# Mutating a nanobody against a Cronobacter acetyltransferase domain

The target, an N-acetyltransferase domain-containing protein from Cronobacter sakazakii: MATDGVQPDDLHRRLCERGYSAVVVNANDAPVGFINGDYIDGALHILGVAVKRDCQGMGLGKRLMADAIRHAREKQLTALTLTTFRNVPWNQPFYARLGFSVISEADMPDALARLLDEEAAHGFARDSRCAMRLSL

The starting binder, a 119-residue nanobody: QVKLQESGGGLVQPGESLTLSCAVSVRTLEFYDLGWYRQAPGKQREMVASIDIFGDTDYLDSVKGRFTVSRDNTKNTVKLQMNSLKPEDTAIYYCNAALVRIDPKLNYWGQGTQVTVSS

In silico complex, binder last:
Amino acid sequence: MATDGVQPDDLHRRLCERGYSAVVVNANDAPVGFINGDYIDGALHILGVAVKRDCQGMGLGKRLMADAIRHAREKQLTALTLTTFRNVPWNQPFYARLGFSVISEADMPDALARLLDEEAAHGFARDSRCAMRLSL
Amino acid sequence: QVKLQESGGGLVQPGESLTLSCAVSVRTLEFYDLGWYRQAPGKQREMVASIDIFGDTDYLDSVKGRFTVSRDNTKNTVKLQMNSLKPEDTAIYYCNAALVRIDPKLNYWGQGTQVTVSS
Repeated sequence: MATDGVQPDDLHRRLCERGYSAVVVNANDAPVGFINGDYIDGALHILGVAVKRDCQGMGLGKRLMADAIRHAREKQLTALTLTTFRNVPWNQPFYARLGFSVISEADMPDALARLLDEEAAHGFARDSRCAMRLSL
Repeated sequence: QVKLQESGGGLVQPGESLTLSCAVSVRTLEFYDLGWYRQAPGKQREMVASIDIFGDTDYLDSVKGRFTVSRDNTKNTVKLQMNSLKPEDTAIYYCNAALVRIDPKLNYWGQGTQVTVSS
């Protein structure tokens, strides 16, 4: 599998037109993983991470997140953030191994609180969700 | 705001073909898994065909080989080619776009288009 950089093409260009994005391609230059995010209050907020099913279990999610961390450092951002379900055993252990920790309500930035409230408007109860941070 | 508009439904005879189309009002369709669902009267909505952000497809077993889903990310459309239609395919067909994110995906639905296969 080839690791891509930021290279212009229709898919990559469209993914890069707003905020941060990166893709991983196979030997045929076909995308097999992607990550995207937005810049929020000096942090890189990760929105989506996806890996093609027959490529899962090969560490591609970790590689995509490593690229996001590299990018955030190059942009001199202070952290990466994400939102996820509070008590799903698969998600928190994965992000914890990458260095993320849950943000307490006392330390919750207003921008992330607003994102969680918007998720509640889509039916994802506020208390079922959490925000996580990886400080840089 | 994400809006989906289906078209192409109608009344057909058994064995005929229809093409459903769905226009998806987003800037970057590449962020969305796309699909077609159907609901016949008195039944639960069921997935008919899906096509993810990587182009991988899945189909309901009863439509495999007869239906083909495709996407055009530059025209912001997803299509369902329905061949060899049968009376049991009669249903309202709904377009679905699911914004890919860590968890959960955010689903958006069209209003549906009626497909009727005469018996």

The site runs across the target's strands and nearby helices. The nanobody's CDR1 loop lies by target R14, F34 and N36, and CDR2 covers a patch around target V32 and A50. CDR3 reaches from target I46 and Y95, past F85 and R129, to H122 and F124. Numbering is sequential along each chain and follows no antibody scheme.

All structures and binding outcomes here are computed, and none has been checked by experiment. Each mutant is built from and compared with the reference, meaning the best design so far.

## 1. F to D at position 54

F to D at position 54 gives a worse predicted binder. In CDR2, the phenylalanine rests against target P31, V32, G33, A50, V51 and K52. With aspartate, the binder cannot be placed reliably, probably because a short, charged side chain is a poor cover for this largely nonpolar patch.

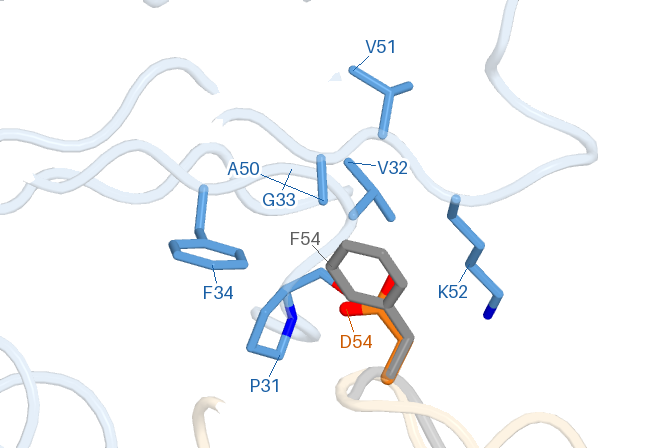
F to D at position 54, overlaid on the reference pose, with the old side chain gray, the new one orange, and target P31 to F34 and A50 to K52 blue. These views use one predicted model apiece and draw its polar contacts as dashes; the text goes by what most predictions agree on, which may be fewer bonds.

## 2. I to R at position 53, K to L at position 105

With I to R at position 53 and K to L at position 105, binding is expected to suffer. Binder I53 in CDR2 leans on target F34, while K105 in CDR3 only grazes target F124. No dependable complex emerges for the mutant. Putting a charge in place of a hydrophobic contact may be costly, but the two effects cannot be separated.

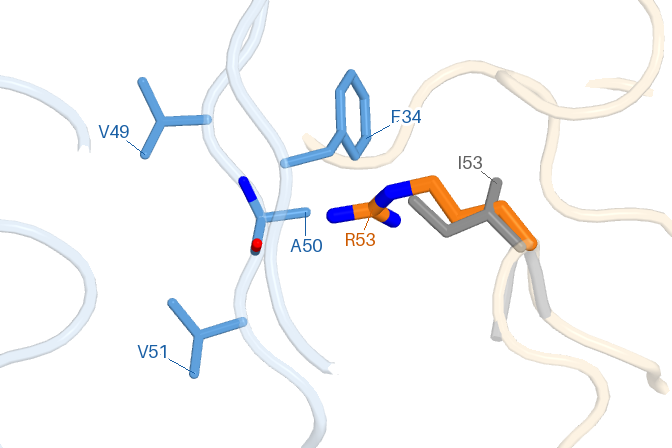
I to R at position 53, overlaid on the reference pose, with target F34, V49, A50 and V51.

## 3. K to G at position 105

The mutant with K to G at position 105 shows poorer predicted binding. Its placement is uncertain, and the lysine's faint contact with target F124 does not explain why. The lysine may matter indirectly, through its charge or the shape of CDR3.

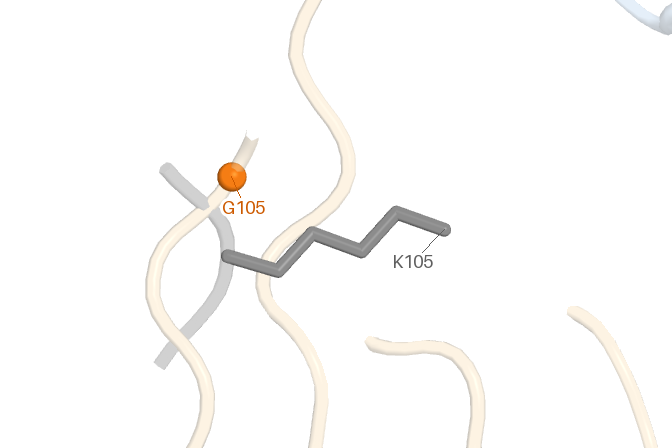
K to G at position 105, with no target residue near enough to draw.

## 4. E to R at position 30, N to H at position 107

The predicted verdict on E to R at position 30 with N to H at position 107 is improved binding. In CDR1, a salt bridge to target R14 gives way to two neighboring positive charges, while binder R27 gains contact with target R18. Position 107 in CDR3 has no stable contact before or after.

A shift in CDR1 might offset the unfavorable charges, but the contacts offer no clear explanation, and neither mutation can be credited alone. Both enter the reference.

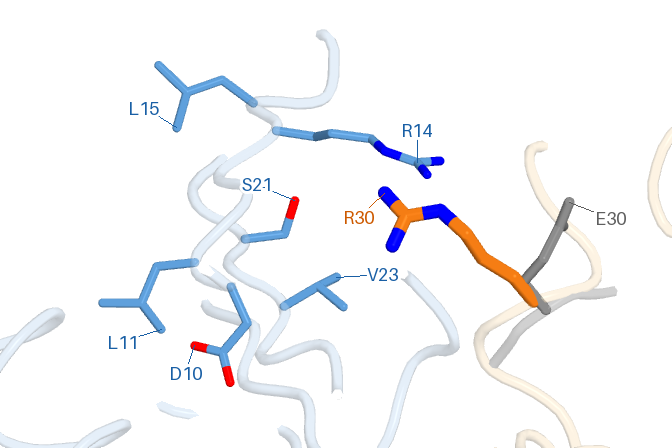
E to R at position 30, with target R14 and neighbors including L11, L15 and S21.

## 5. L to N at position 106

L to N at position 106 makes a far worse predicted binder. This CDR3 leucine sits against target H122 and F124, and with asparagine the model finds no convincing arrangement. A polar amide is probably a poor substitute for hydrocarbon against those rings.

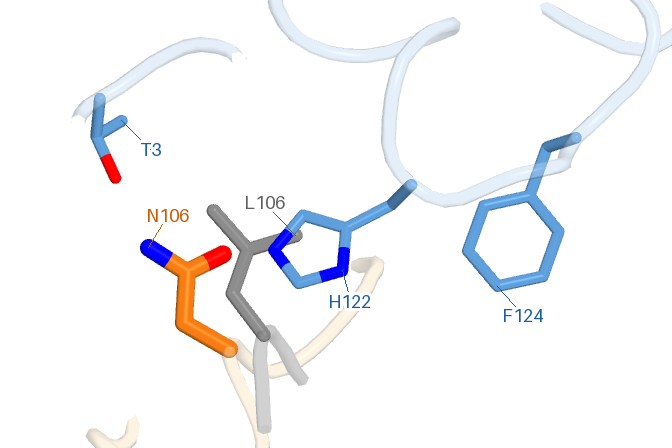
L to N at position 106, with target T3, H122 and F124.

## 6. Y to F at position 32, D to G at position 103

With Y to F at position 32 and D to G at position 103, binding is expected to be severely compromised. Binder Y32 in CDR1 has no consistent target contact. D103 in CDR3, however, hydrogen bonds to target T84, N91 and the backbone of F85, and forms a salt bridge with R129.

The mutant has no trustworthy bound structure. Losing the aspartate's polar network is the likelier cause, though the paired mutations leave that unproven.

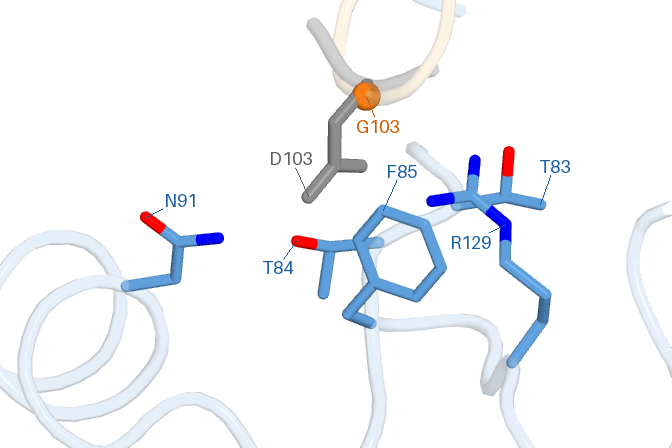
D to G at position 103, with target T83, T84, F85, N91 and R129.

## 7. L to T at position 106

The mutant with L to T at position 106 shows much poorer predicted binding, and its position on the target is unresolved. Like asparagine, threonine is smaller and more polar than leucine, which suggests that target H122 and F124 need a substantial nonpolar partner.

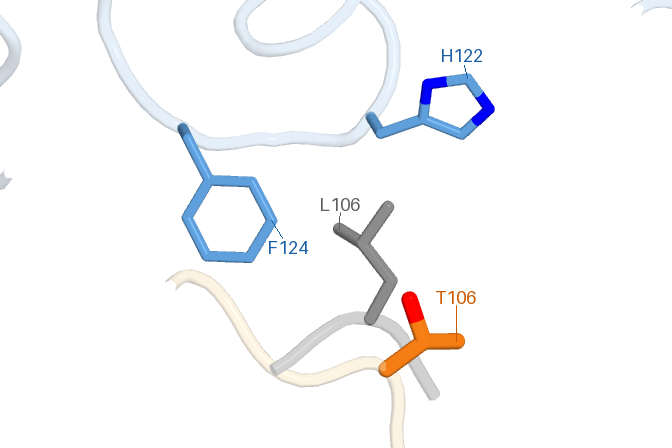
L to T at position 106, with target H122 and F124.

## 8. F to Q at position 54

For F to Q at position 54, the computed verdict is greatly worsened binding. The reference's ring spans target P31 to F34 and A50 to K52, whereas the glutamine mutant cannot be placed with confidence. A neutral polar residue has now lost ground as well as a charged one, pointing to a need for the broad hydrophobic ring.

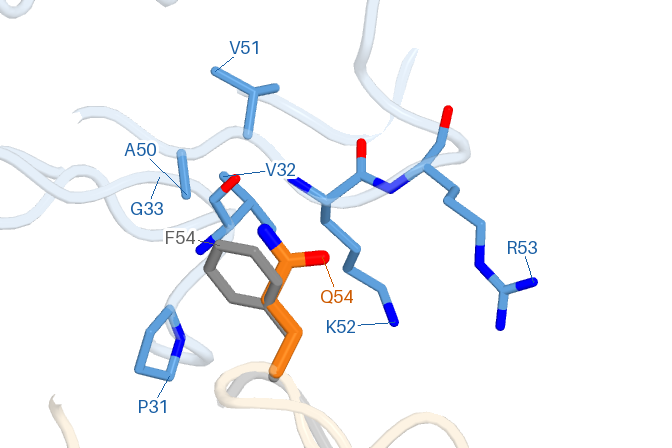
F to Q at position 54, overlaid on the reference pose, with target P31 to G33 and A50 to R53.

## 9. P to I at position 104

P to I at position 104 yields a far better predicted binder. The CDR3 proline touches target F85 and F124. Isoleucine keeps those contacts and also reaches target E119 and R129, plausibly filling the space more completely.

Nearby, binder R101 gains contact with target L47 and a salt bridge to E118, and no longer sits close to the positive R129. Binder F31 gains contact with target N36. Binder D58 loses a salt bridge to target R53, and binder D103 loses its packing against target T84. This mutant becomes the reference.

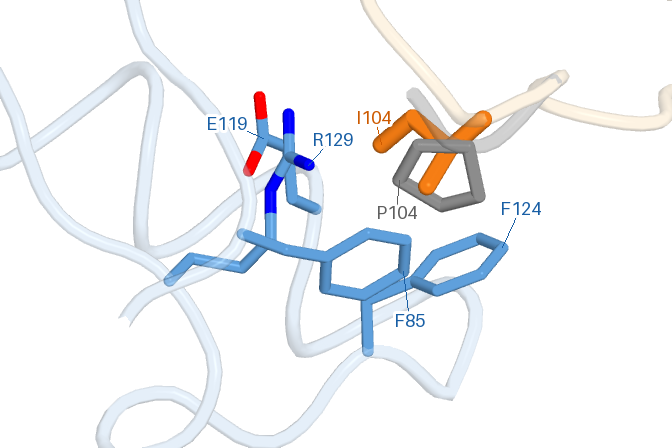
P to I at position 104, with target F85, E119, F124 and R129.

## 10. I to F at position 102

With I to F at position 102, binding is expected to weaken. The CDR3 isoleucine nestles among target I46, G48, V49, L82 and Y95, and its backbone hydrogen bonds to L47 and R129. Phenylalanine retains only V49 and Y95, although binder D103 regains packing against target T84. The ring is hydrophobic too, but appears to be the wrong shape for this pocket.

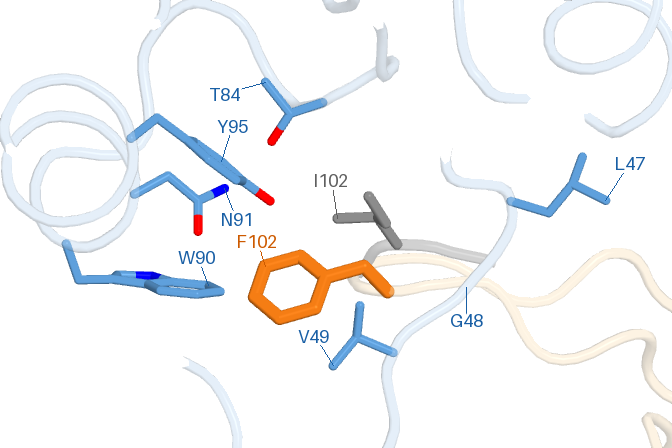
I to F at position 102, with target residues including L47, V49, W90 and Y95.

## 11. I to Y at position 102, L to E at position 106

The mutant with I to Y at position 102 and L to E at position 106 shows much poorer predicted binding. Tyrosine, like phenylalanine, keeps only target V49 and Y95. Glutamate at 106 still touches target H122, but gives up E118 and F124 and brings a negative charge near E119.

Binder R101 also trades its salt bridge to target E118 for hydrogen bonds to T83 and the L47 backbone, ending up near the positive R129. Poor fit and repulsion may both contribute.

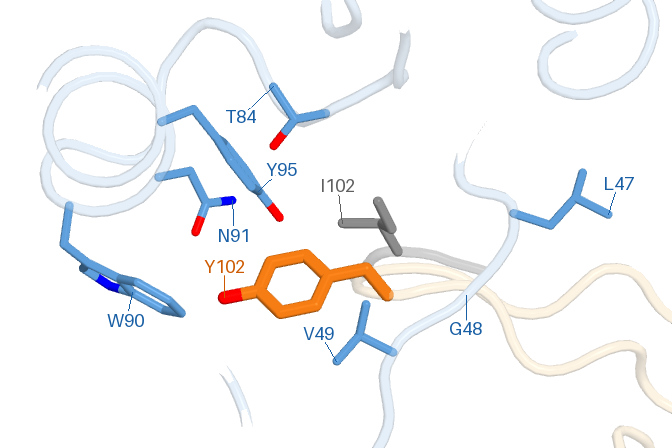
I to Y at position 102, with target residues including L47, V49, W90 and Y95.

## 12. L to R at position 99

The predicted verdict on L to R at position 99 is improved binding. This CDR3 leucine makes no lasting target contact, while the longer arginine hydrogen bonds to target N36, a plausible source of the gain. Binder D103 adds packing against target T84 and N91, though binder I102 loses contact with target V49 and its backbone bond to R129. The mutation joins the reference.

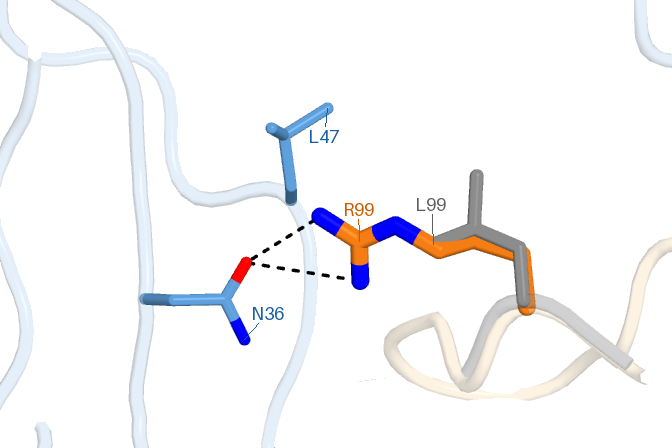
L to R at position 99, with target N36 and L47.

## 13. R to P at position 101

R to P at position 101 produces a far worse predicted binder. The CDR3 arginine lies along target L47 and pairs with E118, whereas proline only skims L47, G48 and V49. Binder R99 also loses its bond to target N36, and binder D103 its packing against target N91. Proline lacks arginine's reach and charge, and may distort the loop as well.

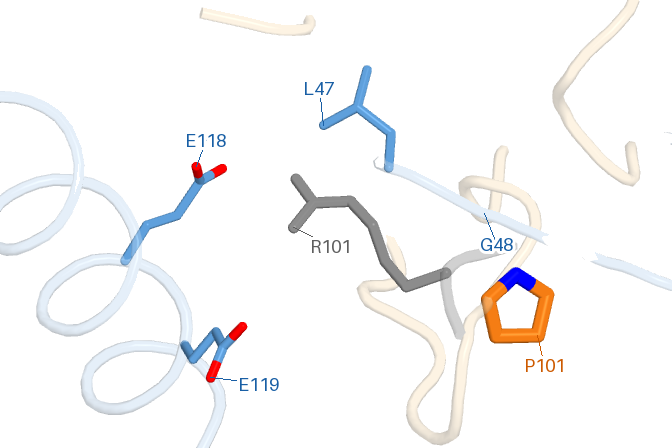
R to P at position 101, with target L47, G48, E118 and E119.

## 14. F to L at position 31, Y to V at position 108

With F to L at position 31 and Y to V at position 108, binding is expected to stay about the same. In CDR1, leucine keeps target N36 and exchanges S21 for C16 and F34. In CDR3, valine loses the tyrosine's hydrogen bond to target E118 and scarcely reaches H122. Both positions may be tolerant, or a gain may cancel a loss. Neither mutation is kept.

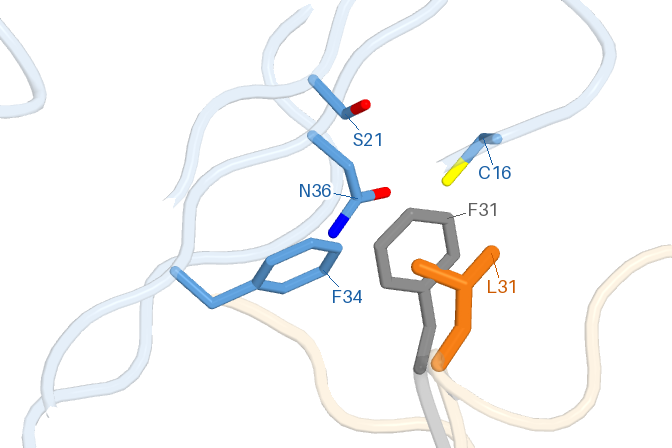
F to L at position 31, with target C16, S21, F34 and N36.

## 15. I to R at position 53, R to I at position 101

The mutant with I to R at position 53 and R to I at position 101 shows much poorer predicted binding. Arginine at 53 still meets target F34. Isoleucine at 101 loses the salt bridge to target E118 and makes only glancing contacts.

Binder R99 now pairs with E118 but lets go of target N36, and binder I102 loses target I46. Binder R27 no longer has its charge near target R18. As with proline, removing R101 seems to unsettle CDR3, though position 53 may share the blame.

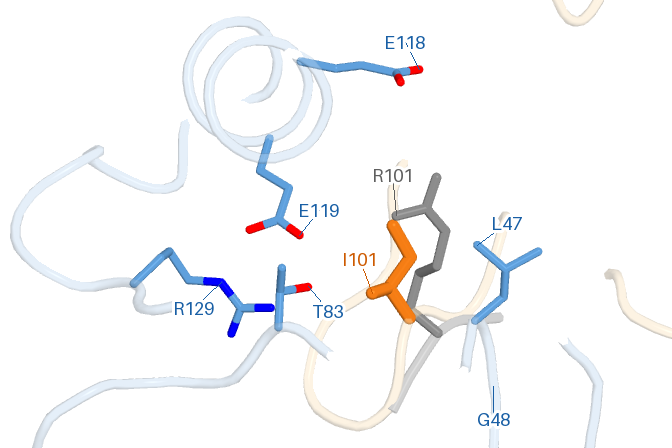
R to I at position 101, with target L47, G48, T83, E118, E119 and R129.

## 16. D to I at position 103, I to H at position 104

For D to I at position 103 with I to H at position 104, the computed verdict is greatly worsened binding. No reliable complex is found. Isoleucine cannot reproduce the aspartate's hydrogen bonds or its salt bridge to target R129, and histidine puts a polar ring where hydrocarbon met target F85 and F124. Either change could be responsible.

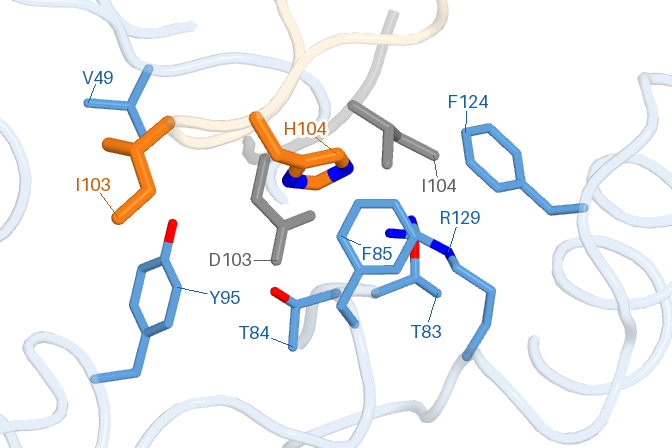
D to I at position 103 and I to H at position 104, with target residues including T84, F85, F124 and R129.

## 17. R to F at position 27, L to N at position 106

R to F at position 27 with L to N at position 106 gives a worse predicted binder. In CDR1, the arginine lies against the like-charged target R18 and forms a salt bridge with D38, while phenylalanine touches L15 instead. Asparagine at 106 keeps target H122 but loses E118 and F124. Binder R101 swaps its salt bridge to target E118 for a hydrogen bond to the L47 backbone. The result fits a preference for leucine at 106, although position 27 may contribute.

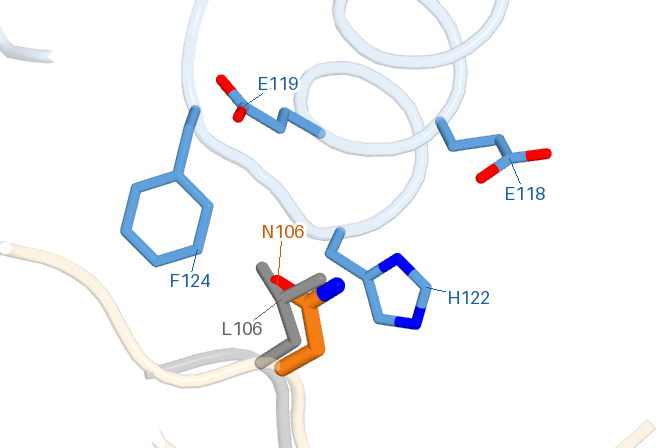
L to N at position 106, with target E118, E119, H122 and F124.

## The final design and what the target favors

The best design overall is mutant 12: QVKLQESGGGLVQPGESLTLSCAVSVRTLRFYDLGWYRQAPGKQREMVASIDIFGDTDYLDSVKGRFTVSRDNTKNTVKLQMNSLKPEDTAIYYCNAARVRIDIKLHYWGQGTQVTVSS

It carries E to R at position 30, L to R at position 99, P to I at position 104 and N to H at position 107. It is predicted to bind far better than the start, and its interface is modelled with confidence.

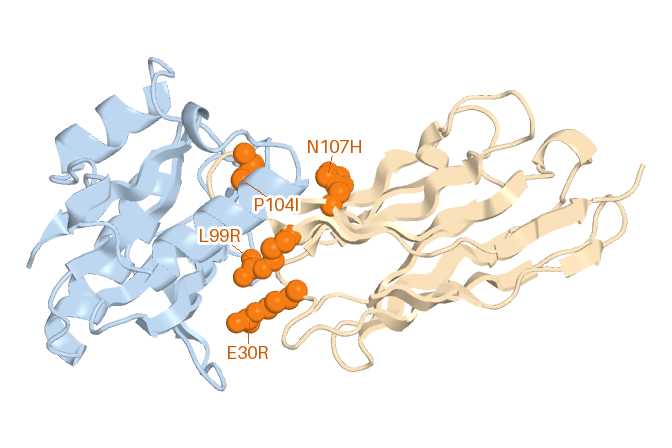
The final complex, with the target pale blue, the binder pale orange and the side chains that differ from the start as orange spheres.

The predictions favor an interface carried by CDR3 and anchored by CDR2's F54, whose ring covers the patch around target V32 and A50. In CDR3, they favor aliphatic side chains: isoleucine at 102 among target I46, L82 and Y95, isoleucine at 104 against F85 and F124, and leucine at 106 against H122 and F124.

Among these, they favor well-placed charged residues: arginine at 99 to reach target N36, arginine at 101 to pair with E118, and aspartate at 103 to engage T84, N91 and R129. The case for the aspartate rests on its contacts and on double mutants, and binder R30 and H107 are supported only as a pair.

The predictions argue against polar replacements at 54 or 106, aromatic rings at 102, glycine at 105, and removing the charged side chains at 101 or 103.